# Binding a mixed polar and nonpolar site on a HigA antidote protein

A site that exposes a proline and a methionine among serines, a glutamine and basic residues poses a chemical problem: a binder must cover nonpolar atoms without stranding nearby polar groups away from hydrogen-bond partners. Here that site belongs to a bacterial addiction module antidote protein of the HigA family, and the binder is a helical miniprotein of 84 residues. Every structure and binding outcome below is computed rather than measured experimentally.

Target sequence: MVKNGLPAIHPGEFLREILEERGISQAEFSRMVGVSPMRISHIVKGTRPVTAEIALLFGRAFGQSPQYWLNLQAAYDLKLAERAIGGRLKAVSELAPA

Starting binder sequence: SMEGVIRVFVRELKKYVDLSDDQAREIFFEFYDFFEDELRHKRKRAGSEEELLDLAGDFFRELIEADPDFQESLEQKVARVRRQ

Co-folded model of the target and the binder:
Amino acid sequence: MVKNGLPAIHPGEFLREILEERGISQAEFSRMVGVSPMRISHIVKGTRPVTAEIALLFGRAFGQSPQYWLNLQAAYDLKLAERAIGGRLKAVSELAPA
Amino acid sequence: SMEGVIRVFVRELKKYVDLSDDQAREIFFEFYDFFEDELRHKRKRAGSEEELLDLAGDFFRELIEADPDFQESLEQKVARVRRQ
Repeated sequence: MVKNGLPAIHPGEFLREILEERGISQAEFSRMVGVSPMRISHIVKGTRPVTAEIALLFGRAFGQSPQYWLNLQAAYDLKLAERAIGGRLKAVSELAPA
Repeated sequence: SMEGVIRVFVRELKKYVDLSDDQAREIFFEFYDFFEDELRHKRKRAGSEEELLDLAGDFFRELIEADPDFQESLEQKVARVRRQ
């Protein structure tokens, strides 16, 4: 059985796929949304996050809720944090019901 | 061609920044991951080497002259190559 792991998928991978499907370069898209082509490239590469401002612009451009992009970013951030936090997470006990 | 595109970048950059050819080439490669997507699309559109080089030149010039994020990153890379 192949290893069953869900990778940490940066929202930029979804952006890359959309742009490739549409045949739009990152620099062309950057002009459409008024964002530096370098910022778009870094998002696609996974080195910069989708912020709330970016999510609004992407939502407008693609006809999506901005929340779509923010949820993708949050899921990515949580996966990275789980790796980094290590045993500290297990050391936290759930509070008793009120 | 890749060599032709690099020479265009070196030529355009040296209009604005005092660098050796080798320093400007190093900066090109430090930006290559960023340049790659646009160069790929321009190669698909270009019908000749001359057209590719014109399109690439326009792209580099726009970045150098009008993109604050590129300018900031470029400034940092220029400072680093000058210290070497």

In the starting model, binder helix 2 runs past target Ser25, Gln26, Pro37, Met38, Ser41 and Lys45, while helix 4 and the loop before it meet target Ser36 and Met38. Each step modifies the running best and is compared with it.

## Helix 2 and its neighbors

Step 1 combines E38D in helix 2 with F59V in helix 3 and ranks far lower. Binder Glu38 hydrogen-bonds to target Ser25, and binder Phe59 grazes target Ala27, but the variant cannot be placed reliably. The shorter aspartate may fall short of the serine, although either substitution could be responsible.

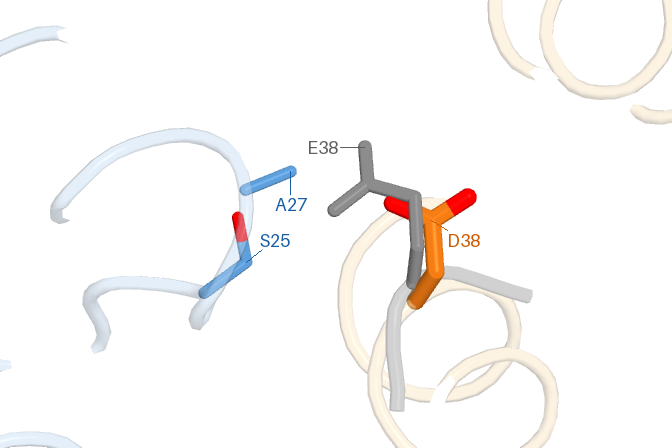
E38D near target Ser25 and Ala27, with the old side chain gray, the new one orange and target residues blue. Only one of the repeated predictions is pictured each time, with dashes for its possible hydrogen bonds; the description keeps to bonds found in a majority of the models.

Step 2, F34W with E38Q, is strongly disfavored by the calculation. Binder Phe34 in helix 2 rests against target Pro37, Met38 and Ser41, and no dependable complex emerges after the change. A bulkier ring or the loss of charge beside target Ser25 could each explain this.

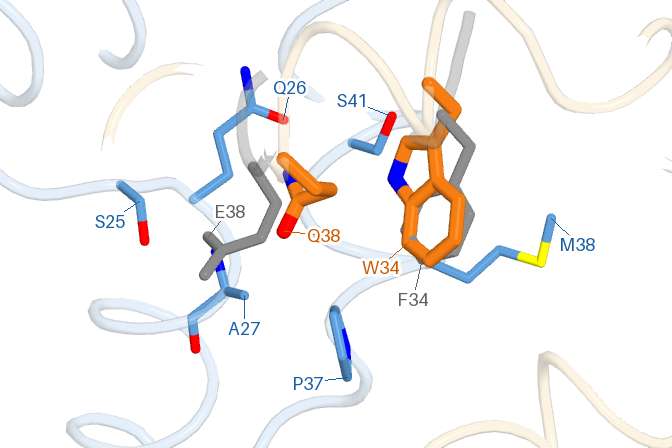
F34W and E38Q, overlaid on the earlier pose, with target Ser25, Pro37, Met38 and Ser41.

In step 3, F70V in helix 4 leaves the ranking about the same. Valine sits against target Met38, which the phenylalanine only brushes, and binder Asp33 gains packing with target Lys45. These contacts bring no clear predicted benefit, so Phe70 stays in the binder.

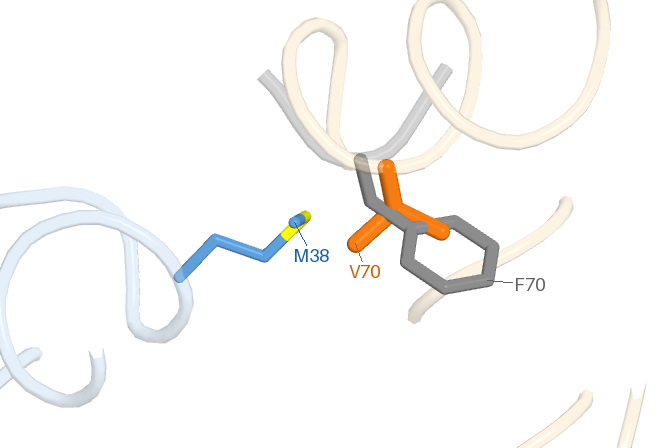
F70V beside target Met38.

Step 4 pairs F29E in helix 2 with D54E in helix 3 and is computed to be roughly neutral. Neither position steadily touches the target before or after, which fits the result. Neither substitution is kept.

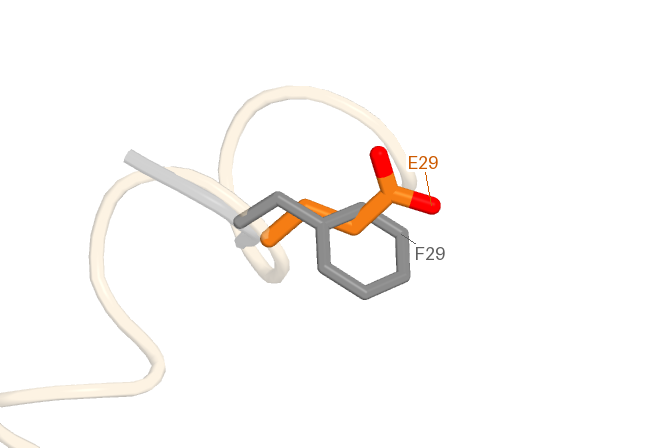
F29E, with no target residue near enough to draw.

F31Y and F59L, in step 5, are expected to hurt badly. Binder Phe31 in helix 2 lies against target Met38, binder Phe59 skims target Ala27, and the variant's placement is uncertain. An added hydroxyl may suit the methionine poorly, or replacing Phe59 may disturb the binder's own packing.

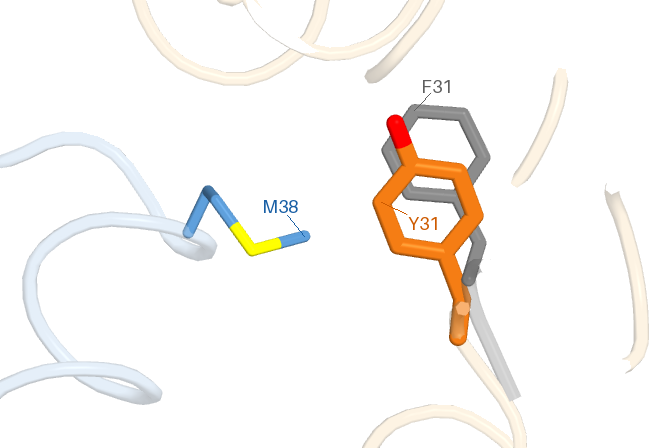
F31Y next to target Met38.

Step 6 introduces D67T in the loop and F70D in helix 4, and the pair ranks far lower. Binder Asp67 hydrogen-bonds to target Ser36, while the variant has no trustworthy arrangement. A carboxylate beside the nonpolar target Met38 is a plausible cost, but it cannot be separated from the loop change.

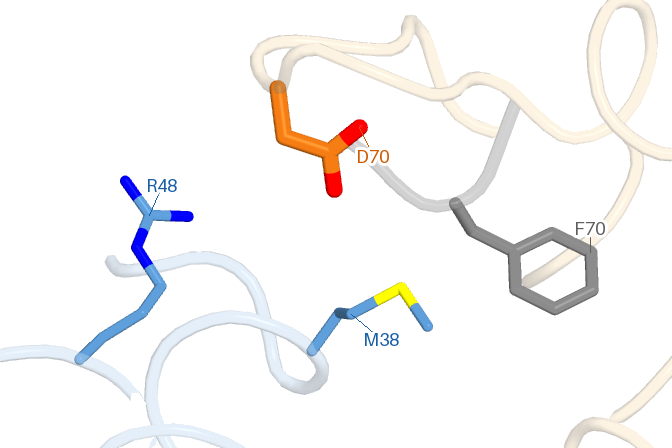
F70D, overlaid on the earlier pose, with target Met38 and Arg48.

Step 7, F34Y alone, is computed to be highly unfavorable. Tyrosine adds only a hydroxyl to the ring covering target Pro37, Met38 and Ser41, yet the complex is no longer well defined. Together with the tryptophan variant, this suggests a snug site with little room for extra bulk or polarity.

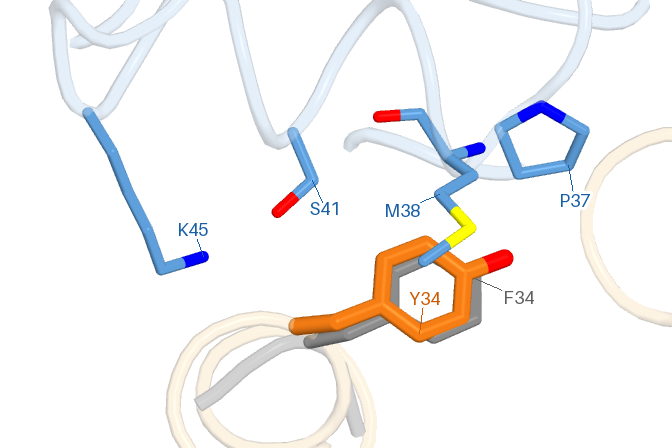
F34Y among target Pro37, Met38, Ser41 and Lys45.

With D37T in helix 2, the step 8 variant is expected to be a much weaker binder. Binder Asp37 lies against target Gln26 and hydrogen-bonds to its backbone, whereas threonine yields no reliable placement. A carboxylate is a good acceptor for a backbone NH, and a neutral, branched side chain probably cannot reproduce that interaction.

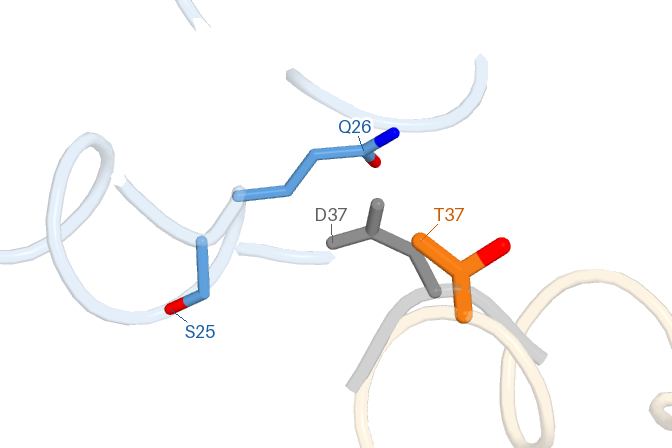
D37T beside target Ser25 and Gln26.

## The periphery and the contacts around target Gln26 and Met38

Step 9 combines K42L in helix 2 with E75A in helix 4 and is favored by the calculation. Neither position has a lasting target contact in either form, although binder Asp67 gains packing against target Ser36. The effect may be indirect, perhaps through helix stability, and cannot be assigned to one substitution. Both enter the running best.

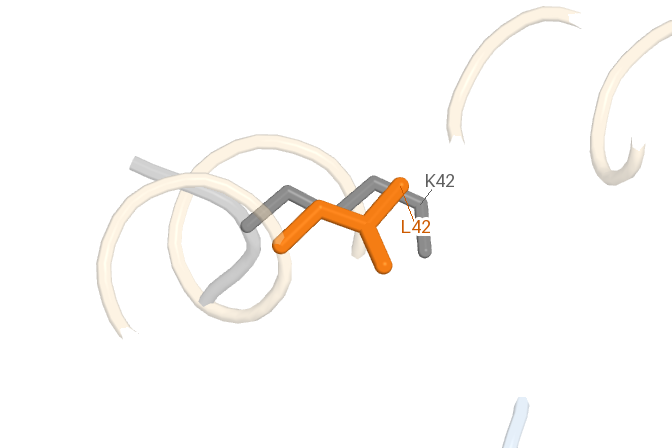
K42L, with no target residue within drawing range.

Step 10, D37N with L63A, ranks far lower. Binder Asn37 lacks the backbone hydrogen bond and scarcely reaches target Gln26, while Ala63 in binder helix 3 gives up the leucine's contact with target Pro37. Binder Asp67 gains contacts with target Pro37 and Met38, and binder Asp69 trades its hydrogen bond to target Ser36 for packing against target Arg39. The result fits a need for aspartate at binder position 37, though the alanine may contribute.

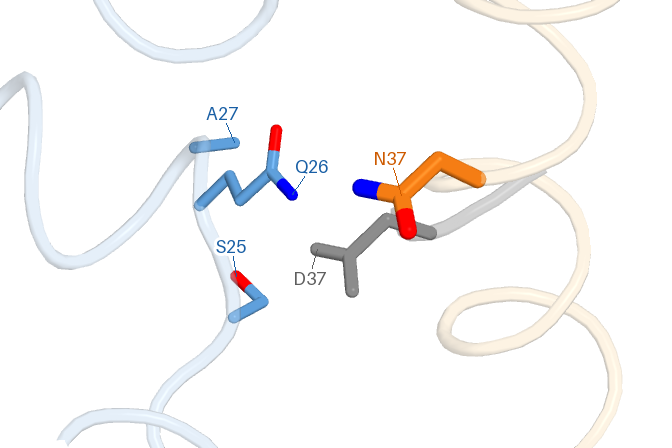
D37N with target Ser25, Gln26 and Ala27.

In step 11, F70L is strongly disfavored by the calculation. Binder Phe70 makes only glancing contact with target Met38, yet the leucine variant cannot be positioned with confidence. Valine is tolerated here in the starting design, and the contacts do not explain the difference.

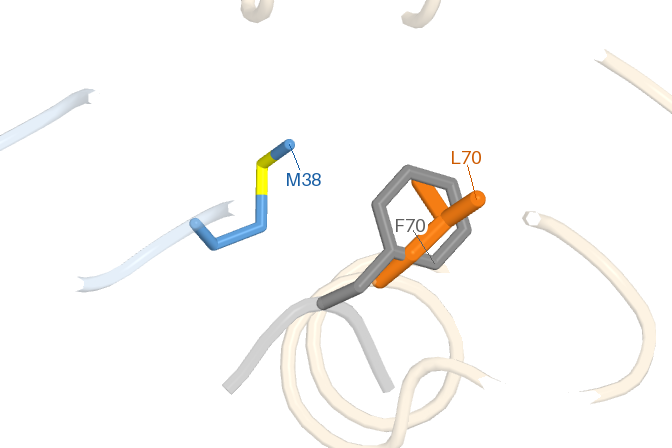
F70L near target Met38.

E26R in helix 2, step 12, is expected neither to help nor to hurt. Neither side chain engages the target steadily, which may be why a charge reversal matters so little, even though binder Asp69 loses its packing with target Met38. The running best is unchanged.

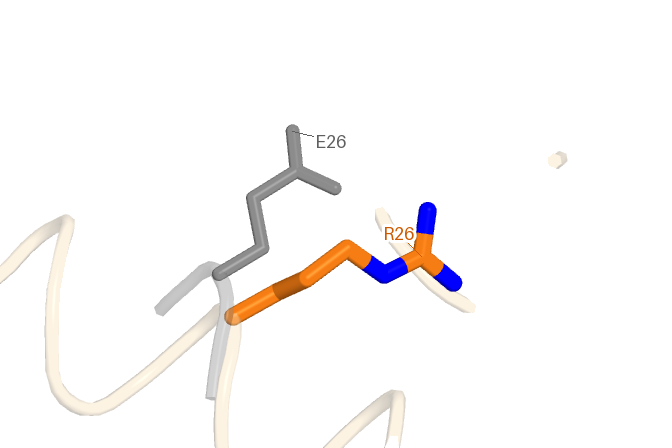
E26R, with no target residue close enough to show.

## The region around target Ser36 and Pro37

Step 13, D69Y in helix 4, ranks about level with the running best and is not kept. Binder Asp69 hydrogen-bonds to target Ser36, touches target Ser36 and Met38, and forms salt bridges with target Arg39 and Arg48. Tyrosine simply lies against target Ser36 and Arg39. Meanwhile, binder Ser73 meets target Met38 and binder Leu63 leaves target Pro37. The salt bridges appear replaceable, perhaps because water competes for these charges.

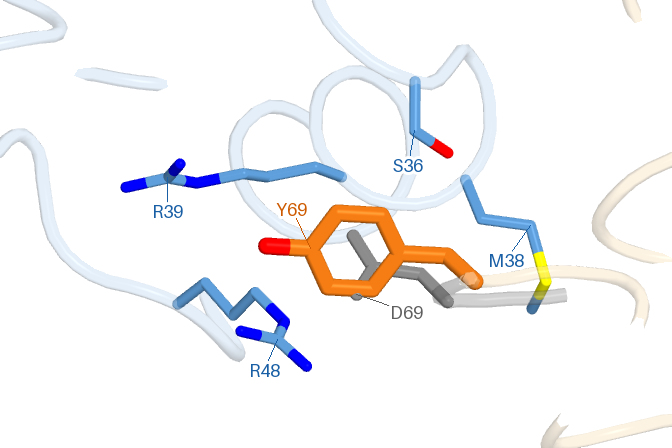
D69Y with target Ser36, Met38, Arg39 and Arg48.

In step 14, F31L is computed to make little difference. Leucine hardly reaches target Met38, and binder Asp69 also loses contact with that methionine as binder Ser73 gains it. The ring at binder position 31 thus seems dispensable, but the substitution is not carried forward.

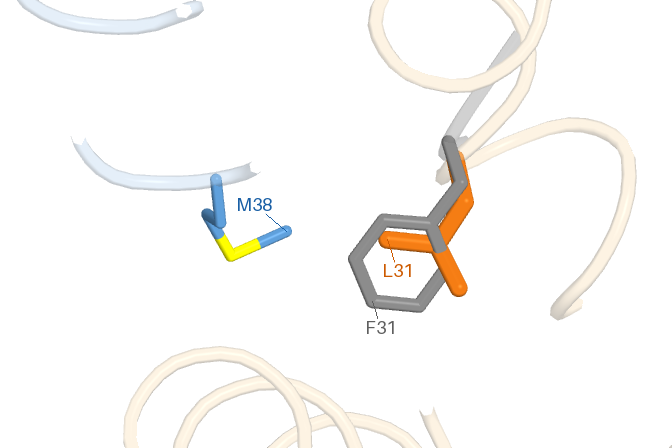
F31L beside target Met38.

Step 15, D67F in the loop, is expected to help. The aspartate touches and hydrogen-bonds to target Ser36, whereas phenylalanine spreads across target Ser36 and Pro37. Aromatic rings pack well against proline, which may outweigh the lost hydrogen bond. Binder Ser73 gains contact with target Met38, while binder Phe31, Leu63 and Asp69 lose packing with target Met38, Pro37 and Ser36, respectively. This variant becomes the running best.

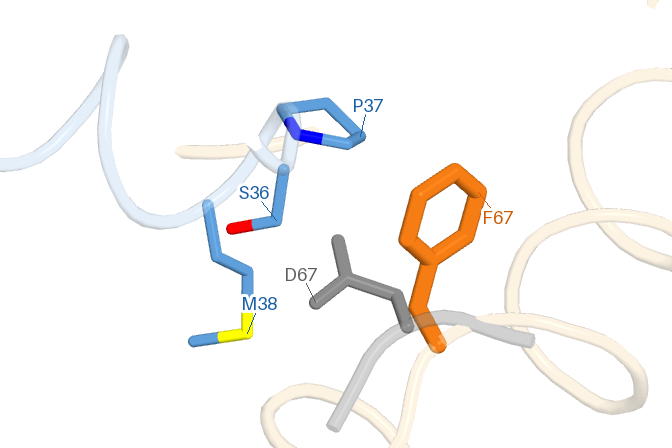
D67F with target Ser36, Pro37 and Met38.

L63V in helix 3 ranks lower in step 16. Both leucine and valine merely graze target Pro37, so the contacts offer no explanation. One possibility is that the β-branched valine supports the helix less well.

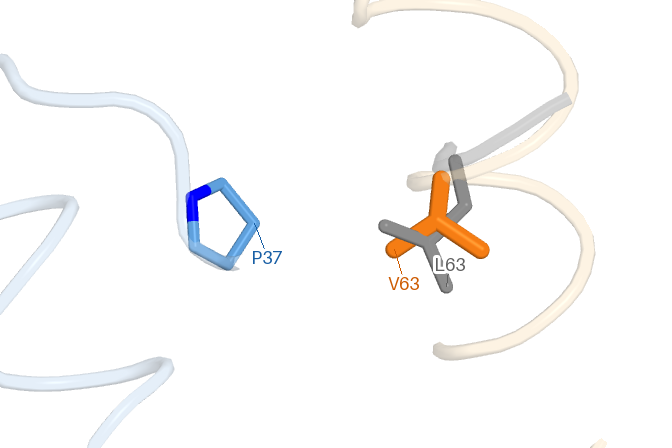
L63V near target Pro37.

## The loop and the flanks of helices 2 and 4

Step 17 joins F67D to Q76E in helix 4 and is computed to be unfavorable. The restored aspartate hydrogen-bonds to target Ser36 and the backbone of target Met38 but does not cover target Pro37. Binder Phe31 and Leu63 regain their packing, binder Asp69 forms a salt bridge with target Arg39, and binder Ser73 leaves target Met38. Binder position 76 makes no steady target contact, so losing the ring is the likelier cause, though it is not isolated.

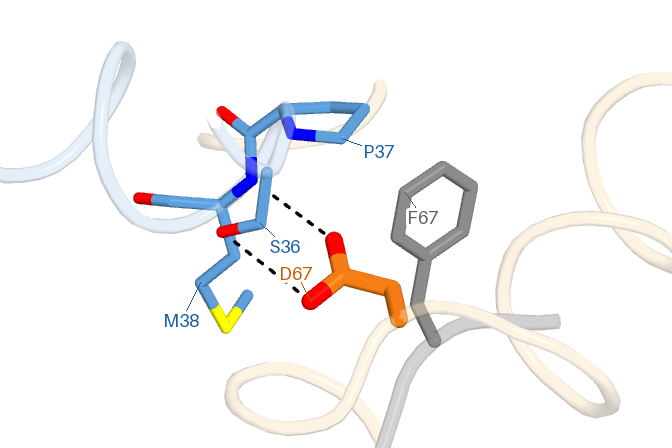
F67D with target Ser36, Pro37 and Met38.

In step 18, F67D with A79E in helix 4 is expected to give a weaker binder. Aspartate again hydrogen-bonds to target Ser36 without covering target Pro37, and binder position 79 has no steady target contact. Binder Phe31 replaces Phe70 and Ser73 against target Met38, and binder Asp69 regains packing with target Ser36. Both reversions agree with the preference for phenylalanine isolated in step 15.

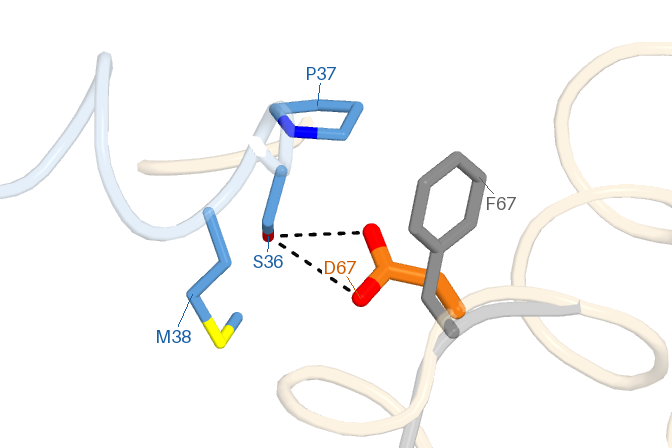
F67D beside target Ser36, Pro37 and Met38.

Step 19, H41R in helix 2 with F67Q, is heavily disfavored by the calculation. Binder His41 rests on target Ile24 and Ser25, and binder Phe67 on target Ser36 and Pro37, but the variant has no convincing bound arrangement. Separate patches change together, so the share of each is unknown.

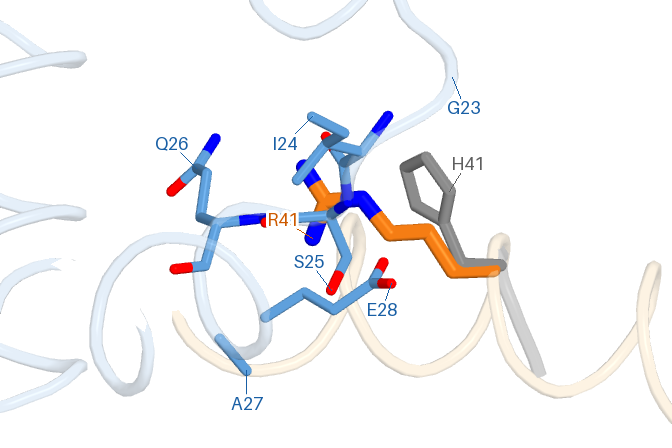
H41R, overlaid on the earlier pose, with target Gly23 through Glu28.

## The whole interface

The overall best is the step 15 design, which carries K42L, D67F and E75A. It ranks far higher than the start, and its interface is predicted with confidence.

Final binder sequence: SMEGVIRVFVRELKKYVDLSDDQAREIFFEFYDFFEDELRHLRKRAGSEEELLDLAGDFFRELIEAFPDFQESLAQKVARVRRQ

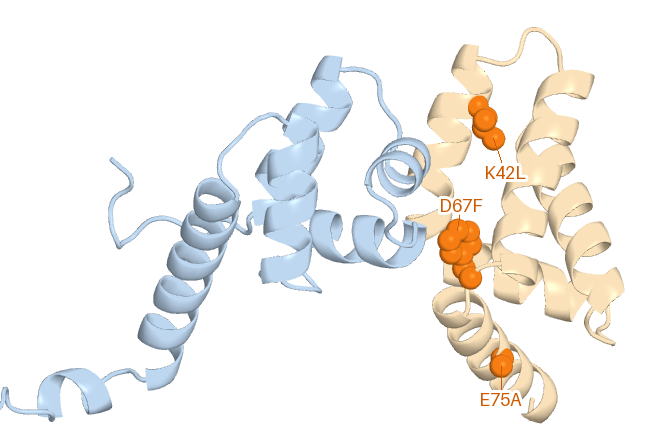
The final complex, with the target pale blue, the binder pale orange and side chains that differ from the start as orange spheres.

The predictions favor nonpolar cover for target Pro37 and Met38, flanked by well-placed hydrogen bonds. Phenylalanine is preferred at binder position 34, over target Pro37, Met38 and Ser41, and at position 67, over target Ser36 and Pro37. Aspartate is preferred at binder position 37, where it meets the backbone of target Gln26. Binder Glu38 and His41 engage the stretch around target Ser25 and appear worth retaining, although the evidence comes only from paired substitutions. Binder Leu42 and Ala75 are favored as a pair without steady target contact.

Binder positions 26, 29, 31, 54 and 69 each tolerate a substitution without clear gain, and position 70 accepts valine. The predictions argue against tyrosine at binder position 34, threonine at 37, valine at 63 and leucine at 70, and against trading the ring at 67 for a polar side chain, even one that adds hydrogen bonds.